# Editing a minibinder against a DUF7660 protein

The target is a DUF7660 domain-containing protein from Mesorhizobium, possibly just one domain of it.

Target sequence: MADLELWDEVDKSGAASSVQLSLFLDSVQDLPSFVRFIDALHKDREDADRKEAARSAGSHSSWNGWENGSIADFLEAAVAWATTWTDDSRRGDPAHLVDENPWKAAARIIYAGKYYE

Starting minibinder, 72 residues: HIRYEDLTSSHKRHFARQFLREALDVARADGPAGIAFARRALDYFRRNHPLDDEDLRGRLIAAFRRRLARIQ

Predicted structure:
């Protein structure tokens, strides 16, 4: 039987993480604020790893909303997200990267590495 | 005793990711036999586990194929 209570807890962790990281992301405008966002993302991953370690192995849970577990998958996802926004018929959040502050645009691409698949 | 089709959209997404990630673990661990199993697992997933978000489902399938190819 699927562990529905575990999945609900994972969903709550994803929602909480999204709220917190969005605050850091929204504040990115320069090198210091970009570095603060990267540090927040790093701590969020450490927290997700602690949650996975505390629960039974074999679940492959997306704690804190992390969908990509390896560095390779993370980087691949960031590239995939960044390259799909060039198609206007797809609509999308990435369509605005051309006009954004480059620090914030870079932060959005990196952030997508966490959740995009 | 909940049926797959009665799961919420969020729970179906969790099931899908867990199913596909476990299949990739087998491919990583068991050589050519594991890779063959992972291909069959993907075929089973495509036939039996729809998601409400068809774009996400397509992306999960595409990501699985790319990741399986890297194992080979």

The target's site includes a helical patch around Trp7 and Asp11, another around Asp73 and Glu76, and loops carrying His60, Glu67, Asn68 and Glu117. The binder meets this acidic surface with helices 1 and 3. Below, target residues are marked as such, and all others are the binder's.

Every structure and outcome here is a computed prediction, with no experiment behind it.

## Helix 1 and the target's Trp7 and His60

Problem: Gln18 on helix 1 grazes target Trp7, Ser59 and His60, while loop residues Glu5 and His49 make no lasting contact. What does E5A+Q18K+H49M do?

Solution: Predicted binding is about the same, so the start remains the working design. None of the new side chains engages the target, and there was probably little to lose.

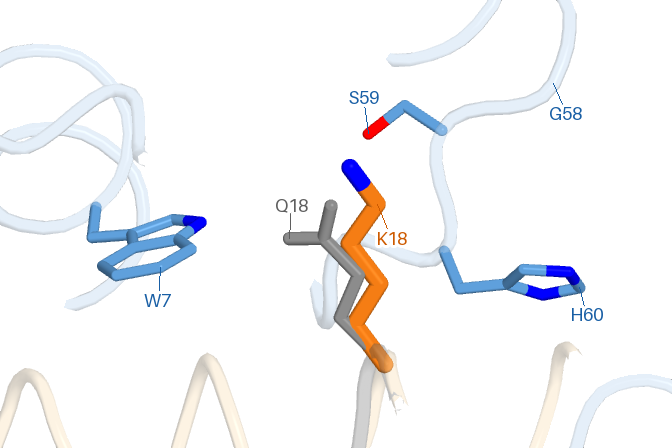
Q18K near target Trp7, Ser59 and His60, with the old side chain gray, the new one orange and target residues blue. Each close-up shows one of several predicted models, with close polar atoms joined by dashes; only those that persist from model to model count as bonds in the text.

Problem: Glu22 on helix 1 brushes target Gly58 and His60. Does shortening it with E22D matter?

Solution: Binding is predicted to hold level, and the edit is dropped. Asp22 keeps the charge and stays at the fringe.

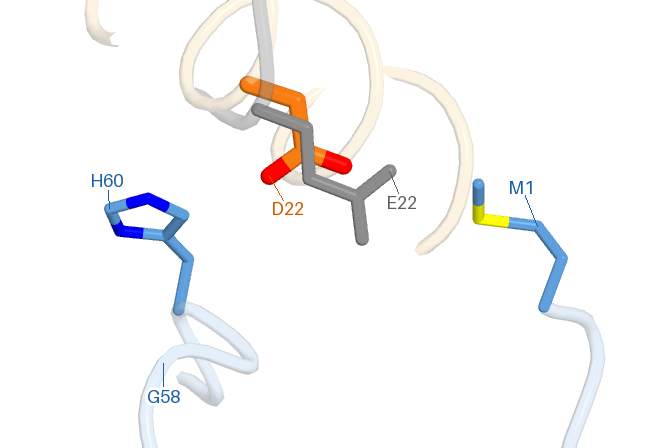
E22D beside target Met1, Gly58 and His60.

Problem: His14 lies against target Trp7 and Val10 and hydrogen-bonds to target Asp11. Arg17 forms salt bridges with target Glu67 and Glu117, as Arg66 on helix 3 does with target Glu76. How does H14W+R17A+R66K fare?

Solution: It is predicted to weaken binding greatly, with no reliable bound arrangement. Lost charge pairing at 17 or added bulk at 14 could be responsible, but the edits cannot be separated.

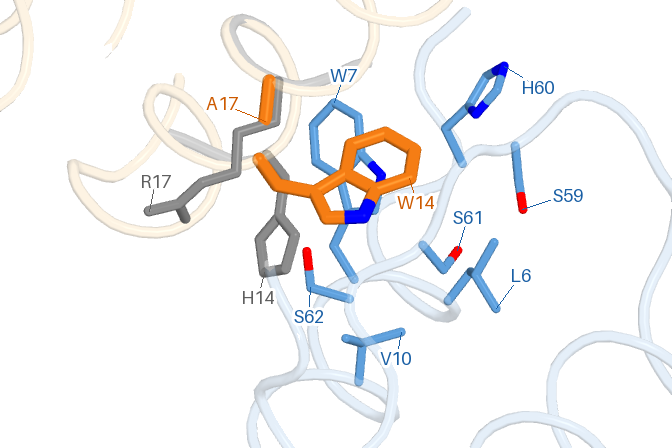
H14W and R17A overlaid on the earlier pose, near target Trp7, Val10 and His60.

Problem: Gln18 only skims target Trp7, and Glu22 target His60. What about Q18E+E22D?

Solution: Predicted binding barely moves, and the working design stays. Glu18 now rests against target Trp7 and hydrogen-bonds to it, so an added contact need not bring a gain.

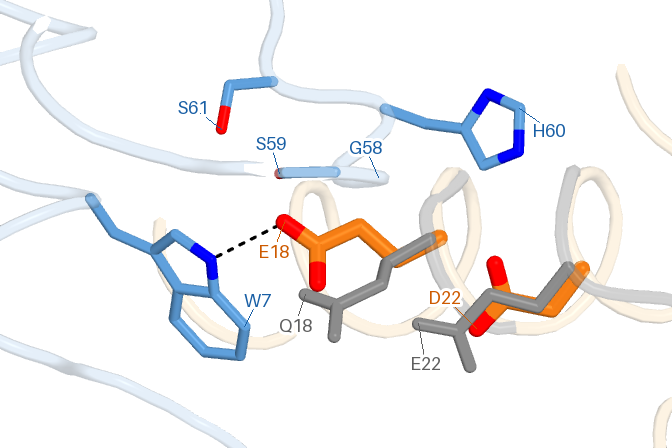
Q18E and E22D with target Trp7, Ser59 and His60.

## Helix 3 and the acidic loops

Problem: Ala63 on helix 3 has no lasting target contact. What happens with A63R?

Solution: The edit is predicted to strengthen binding and joins the working design. Arg63 forms a salt bridge with target Glu117 and hydrogen-bonds to target Asn68 and the target Glu67 backbone. Arg21 gives up its bonds to that backbone and to target Glu117. Arginine's length and multiple donors likely let it reach partners that alanine cannot.

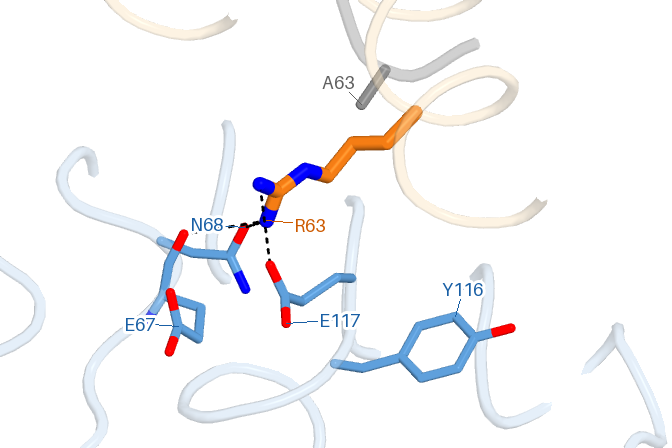
A63R among target Glu67, Asn68, Tyr116 and Glu117.

Problem: One turn away, Leu60 leans on target Glu117. How does the polar swap L60N do?

Solution: It is predicted to weaken binding, so leucine stays. Asn60 hardly reaches target Glu117, and Arg17 loses its salt bridge to that residue. Leucine may hold the glutamate in place for its charged partners.

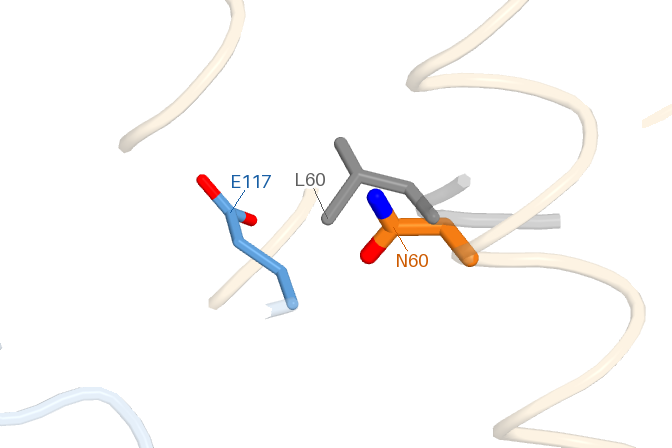
L60N next to target Glu117.

## Across both contact helices

Problem: His14 touches target Trp7, Val10 and Asp11, while Arg70 on helix 3 now only grazes target Glu76. What comes of H14R+R70Y?

Solution: The pair is predicted to strengthen binding, and both edits carry forward. Arg14 stays against target Trp7, forms salt bridges with target Asp11 and Glu67, and hydrogen-bonds to target Ser62. Tyr70 settles against target Glu76, while Ser10 loses its hydrogen bond to target Asp11. The new charge pairs are a plausible cause, though this candidate isolates neither edit.

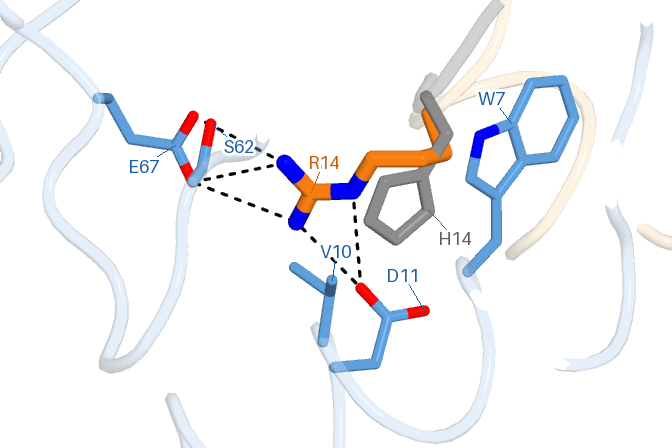
H14R with target Trp7, Asp11, Ser62 and Glu67.

Problem: Loop residue Ile2 brushes target Leu4, and Arg63 links target Glu67, Asn68 and Glu117. What does I2G+R63P do?

Solution: Binding is predicted to weaken sharply, and the binder cannot be placed with confidence. Proline lacks arginine's donors and tends to disrupt helices, making it the likelier cause.

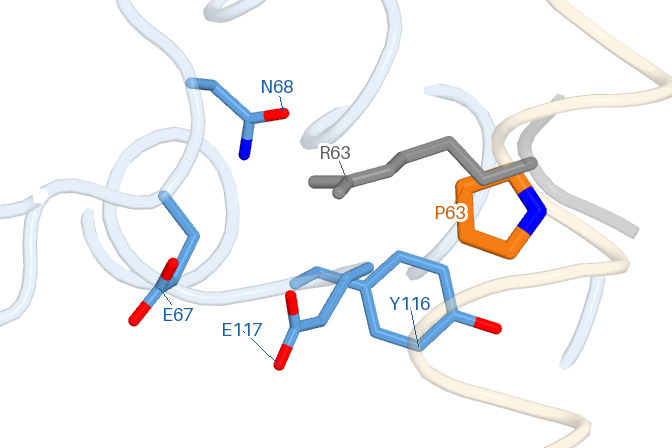
R63P overlaid on the earlier pose, with target Glu67, Asn68 and Glu117.

Problem: Loop residue Leu7 skims target Leu4, Arg17 pairs with target Glu67 and Glu117, and Arg67 on helix 3 bonds to target Asn68, Asp73 and Glu76. What follows from L7F+R17G+R67A?

Solution: This candidate is predicted to weaken binding severely and yields no dependable complex. Removing two arginines from an acidic interface probably matters, and glycine may also loosen helix 1.

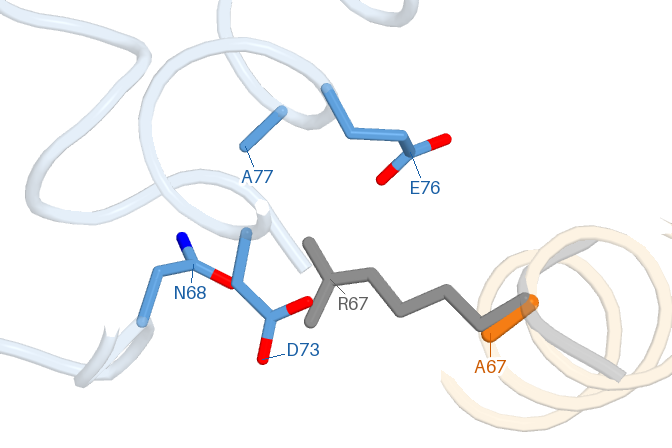
R67A overlaid on the earlier pose, with target Asn68, Asp73 and Glu76.

Problem: Gln18 now hydrogen-bonds to target Trp7, while Arg13 on helix 1 and His49 have no lasting target partners. How does R13E+Q18E+H49L fare?

Solution: It is predicted to strengthen binding and becomes the working design. Glu18 keeps the hydrogen bond and adds packing against target Trp7, while Glu13 and Leu49 stay out of steady contact. Q18E made the same contacts earlier without a gain, so contacts alone do not explain this result.

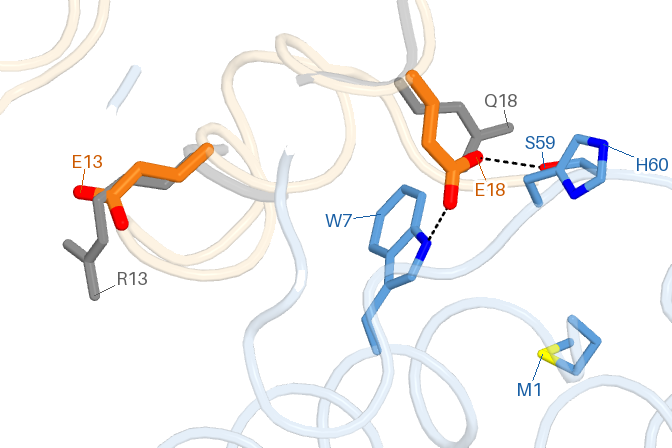
Q18E and R13E with target Met1, Trp7, Ser59 and His60.

Problem: Arg17 and Arg63 both engage target Glu67 and Glu117, and Arg21 on helix 1 holds target His60. What is the effect of R17V+R21A+R63L?

Solution: Predicted binding weakens greatly, leaving no trustworthy pose. Nonpolar side chains cannot replace those salt bridges and hydrogen bonds, which likely explains the loss, though each edit's share is unknown.

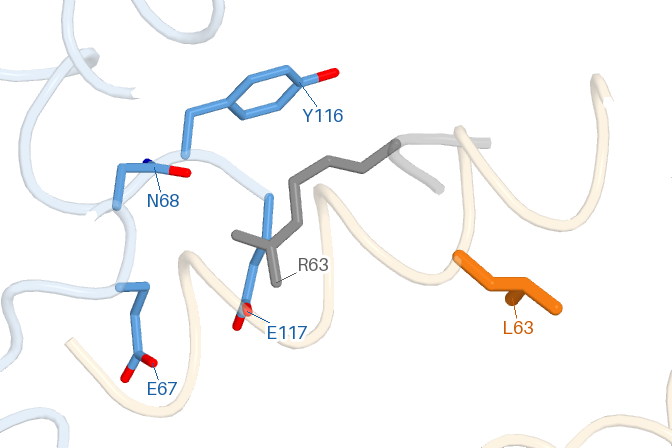
R63L overlaid on the earlier pose, near target Glu67, Asn68 and Glu117.

## The patch around target Glu76

Problem: Arg67 pairs with target Asp73 and Glu76 and hydrogen-bonds to target Asn68. What does R67Y do alone?

Solution: This single edit is predicted to weaken binding drastically, and no convincing pose emerges. Tyrosine offers bulk and a hydroxyl, but this spot seems to need arginine's charge and reach.

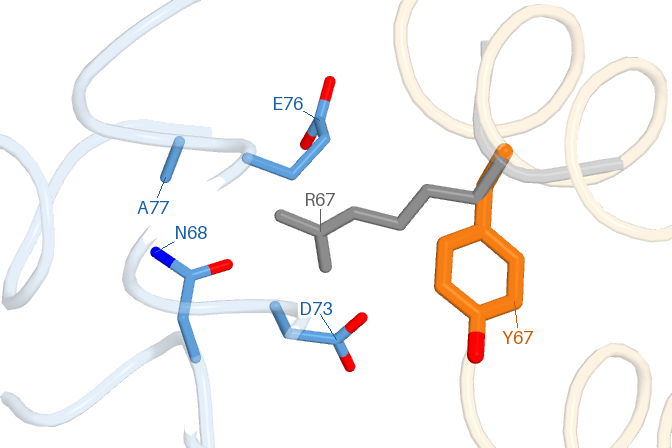
R67Y overlaid on the earlier pose, near target Asn68, Asp73 and Glu76.

Problem: Tyr70 rests against target Glu76. What changes with Y70T?

Solution: Predicted binding is essentially unchanged, and the working design keeps Tyr70. Thr70 loses the contact at no apparent cost, suggesting that H14R drove the earlier joint gain.

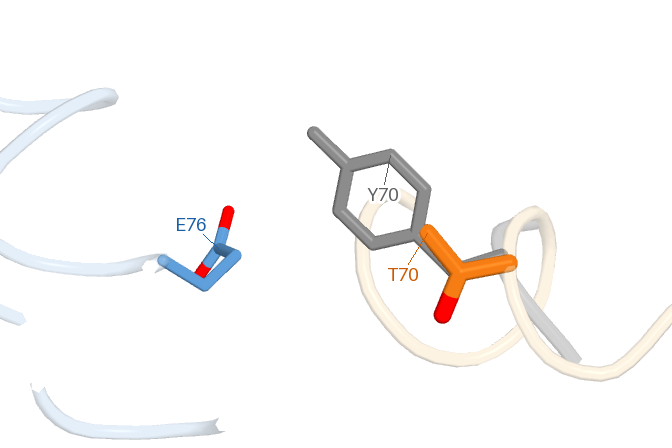
Y70T beside target Glu76.

## Along helix 1 and over to target Glu117

Problem: Arg14 and Glu18 both touch target Trp7, and Arg14 also pairs with target Asp11 and Glu67. Farther along helix 1, Arg28 now pairs with target Asp73. What about R14L+E18I+R28Y?

Solution: The trio is predicted to weaken binding heavily, with no reliable placement. Any hydrophobic contact on offer apparently fails to repay the lost salt bridges and hydrogen bond.

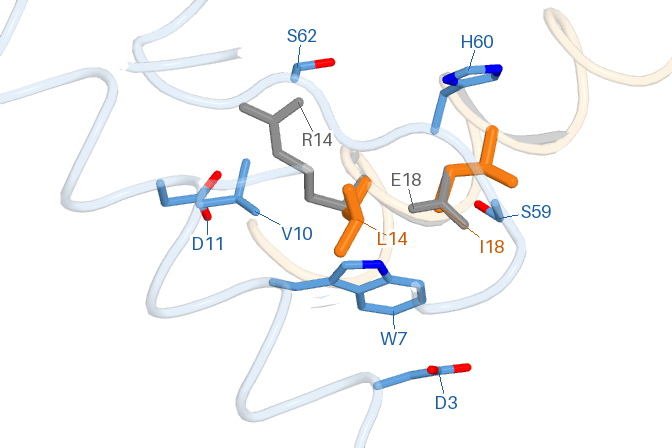
R14L and E18I overlaid on the earlier pose, near target Trp7, Asp11 and His60.

Problem: His11 on helix 1 lies against target Leu4 and Trp7 and hydrogen-bonds to target Asp8. Leu60 touches target Glu117. How does H11R+L60V turn out?

Solution: Binding is predicted to weaken greatly. Yet both new residues keep their packing partners, and Arg11 forms a salt bridge with target Asp8. Glu18 loses its hydrogen bond to target Trp7, but the contacts hardly explain so large a drop.

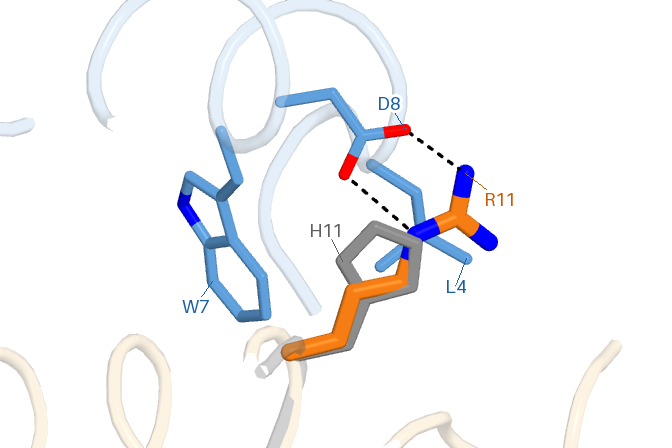
H11R with target Leu4, Trp7 and Asp8.

Problem: Glu18 bonds to target Trp7, Arg28 to target Asp73, and Arg63 to target Glu67, Asn68 and Glu117. What does E18R+R28K+R63A do?

Solution: It is predicted to weaken binding by a wide margin. Arg18 leaves target Trp7, Lys28 scarcely reaches target Asp73, and Ala63 retains only packing against target Glu117. Undoing A63R probably contributes, though all three positions lose bonds.

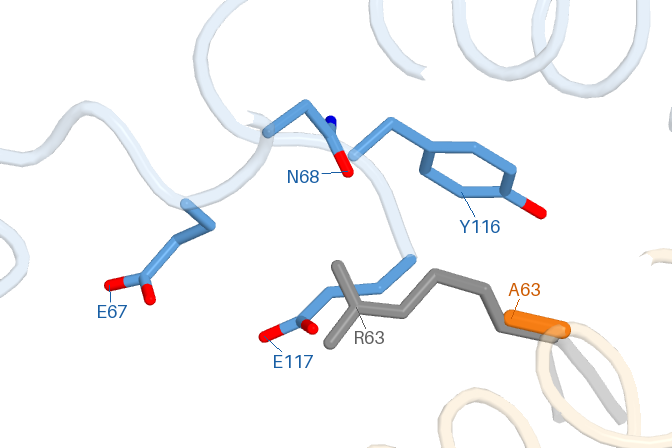
R63A among target Glu67, Asn68, Tyr116 and Glu117.

## The whole interface

The best design carries R13E+H14R+Q18E+H49L+A63R+R70Y. It is predicted to bind far more strongly than the start, with a confidently modelled interface.

Final sequence: HIRYEDLTSSHKERFAREFLREALDVARADGPAGIAFARRALDYFRRNLPLDDEDLRGRLIARFRRRLAYIQ

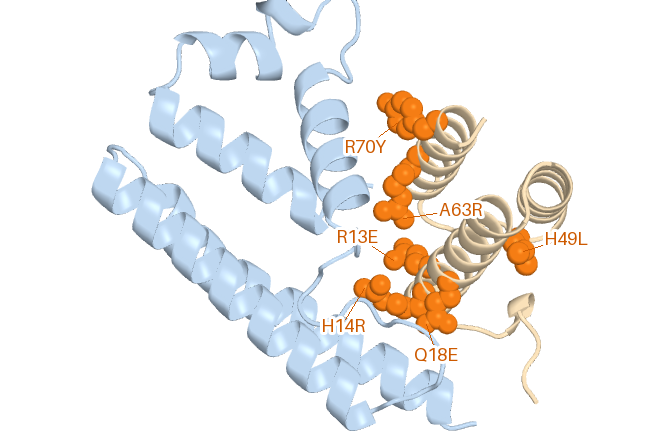
The final complex, with the target pale blue, the binder pale orange and side chains that differ from the start as orange spheres.

The predictions favor arginines that reach several target partners at once. The clearest cases are Arg63, at target Glu67, Asn68 and Glu117, and Arg67, at target Asn68, Asp73 and Glu76. Arg14 and Arg17 appear to work similarly, though their evidence comes from combined edits. Arg21, Arg28, Arg59 and Arg66 add contacts whose individual worth is untested.

They also favor close packing, with His11, Phe15 and Glu18 around target Trp7, and leucine over asparagine at 60, against target Glu117. Positions 22 and 70 tolerate the edits tried.

They disfavor replacing the central arginines with uncharged residues, and probably proline or glycine within the contact helices. Positive charge alone is no recipe, since candidates with Lys18, Arg18 or Arg11 bring no predicted gain. It seems to pay where one side chain can tie several target groups together.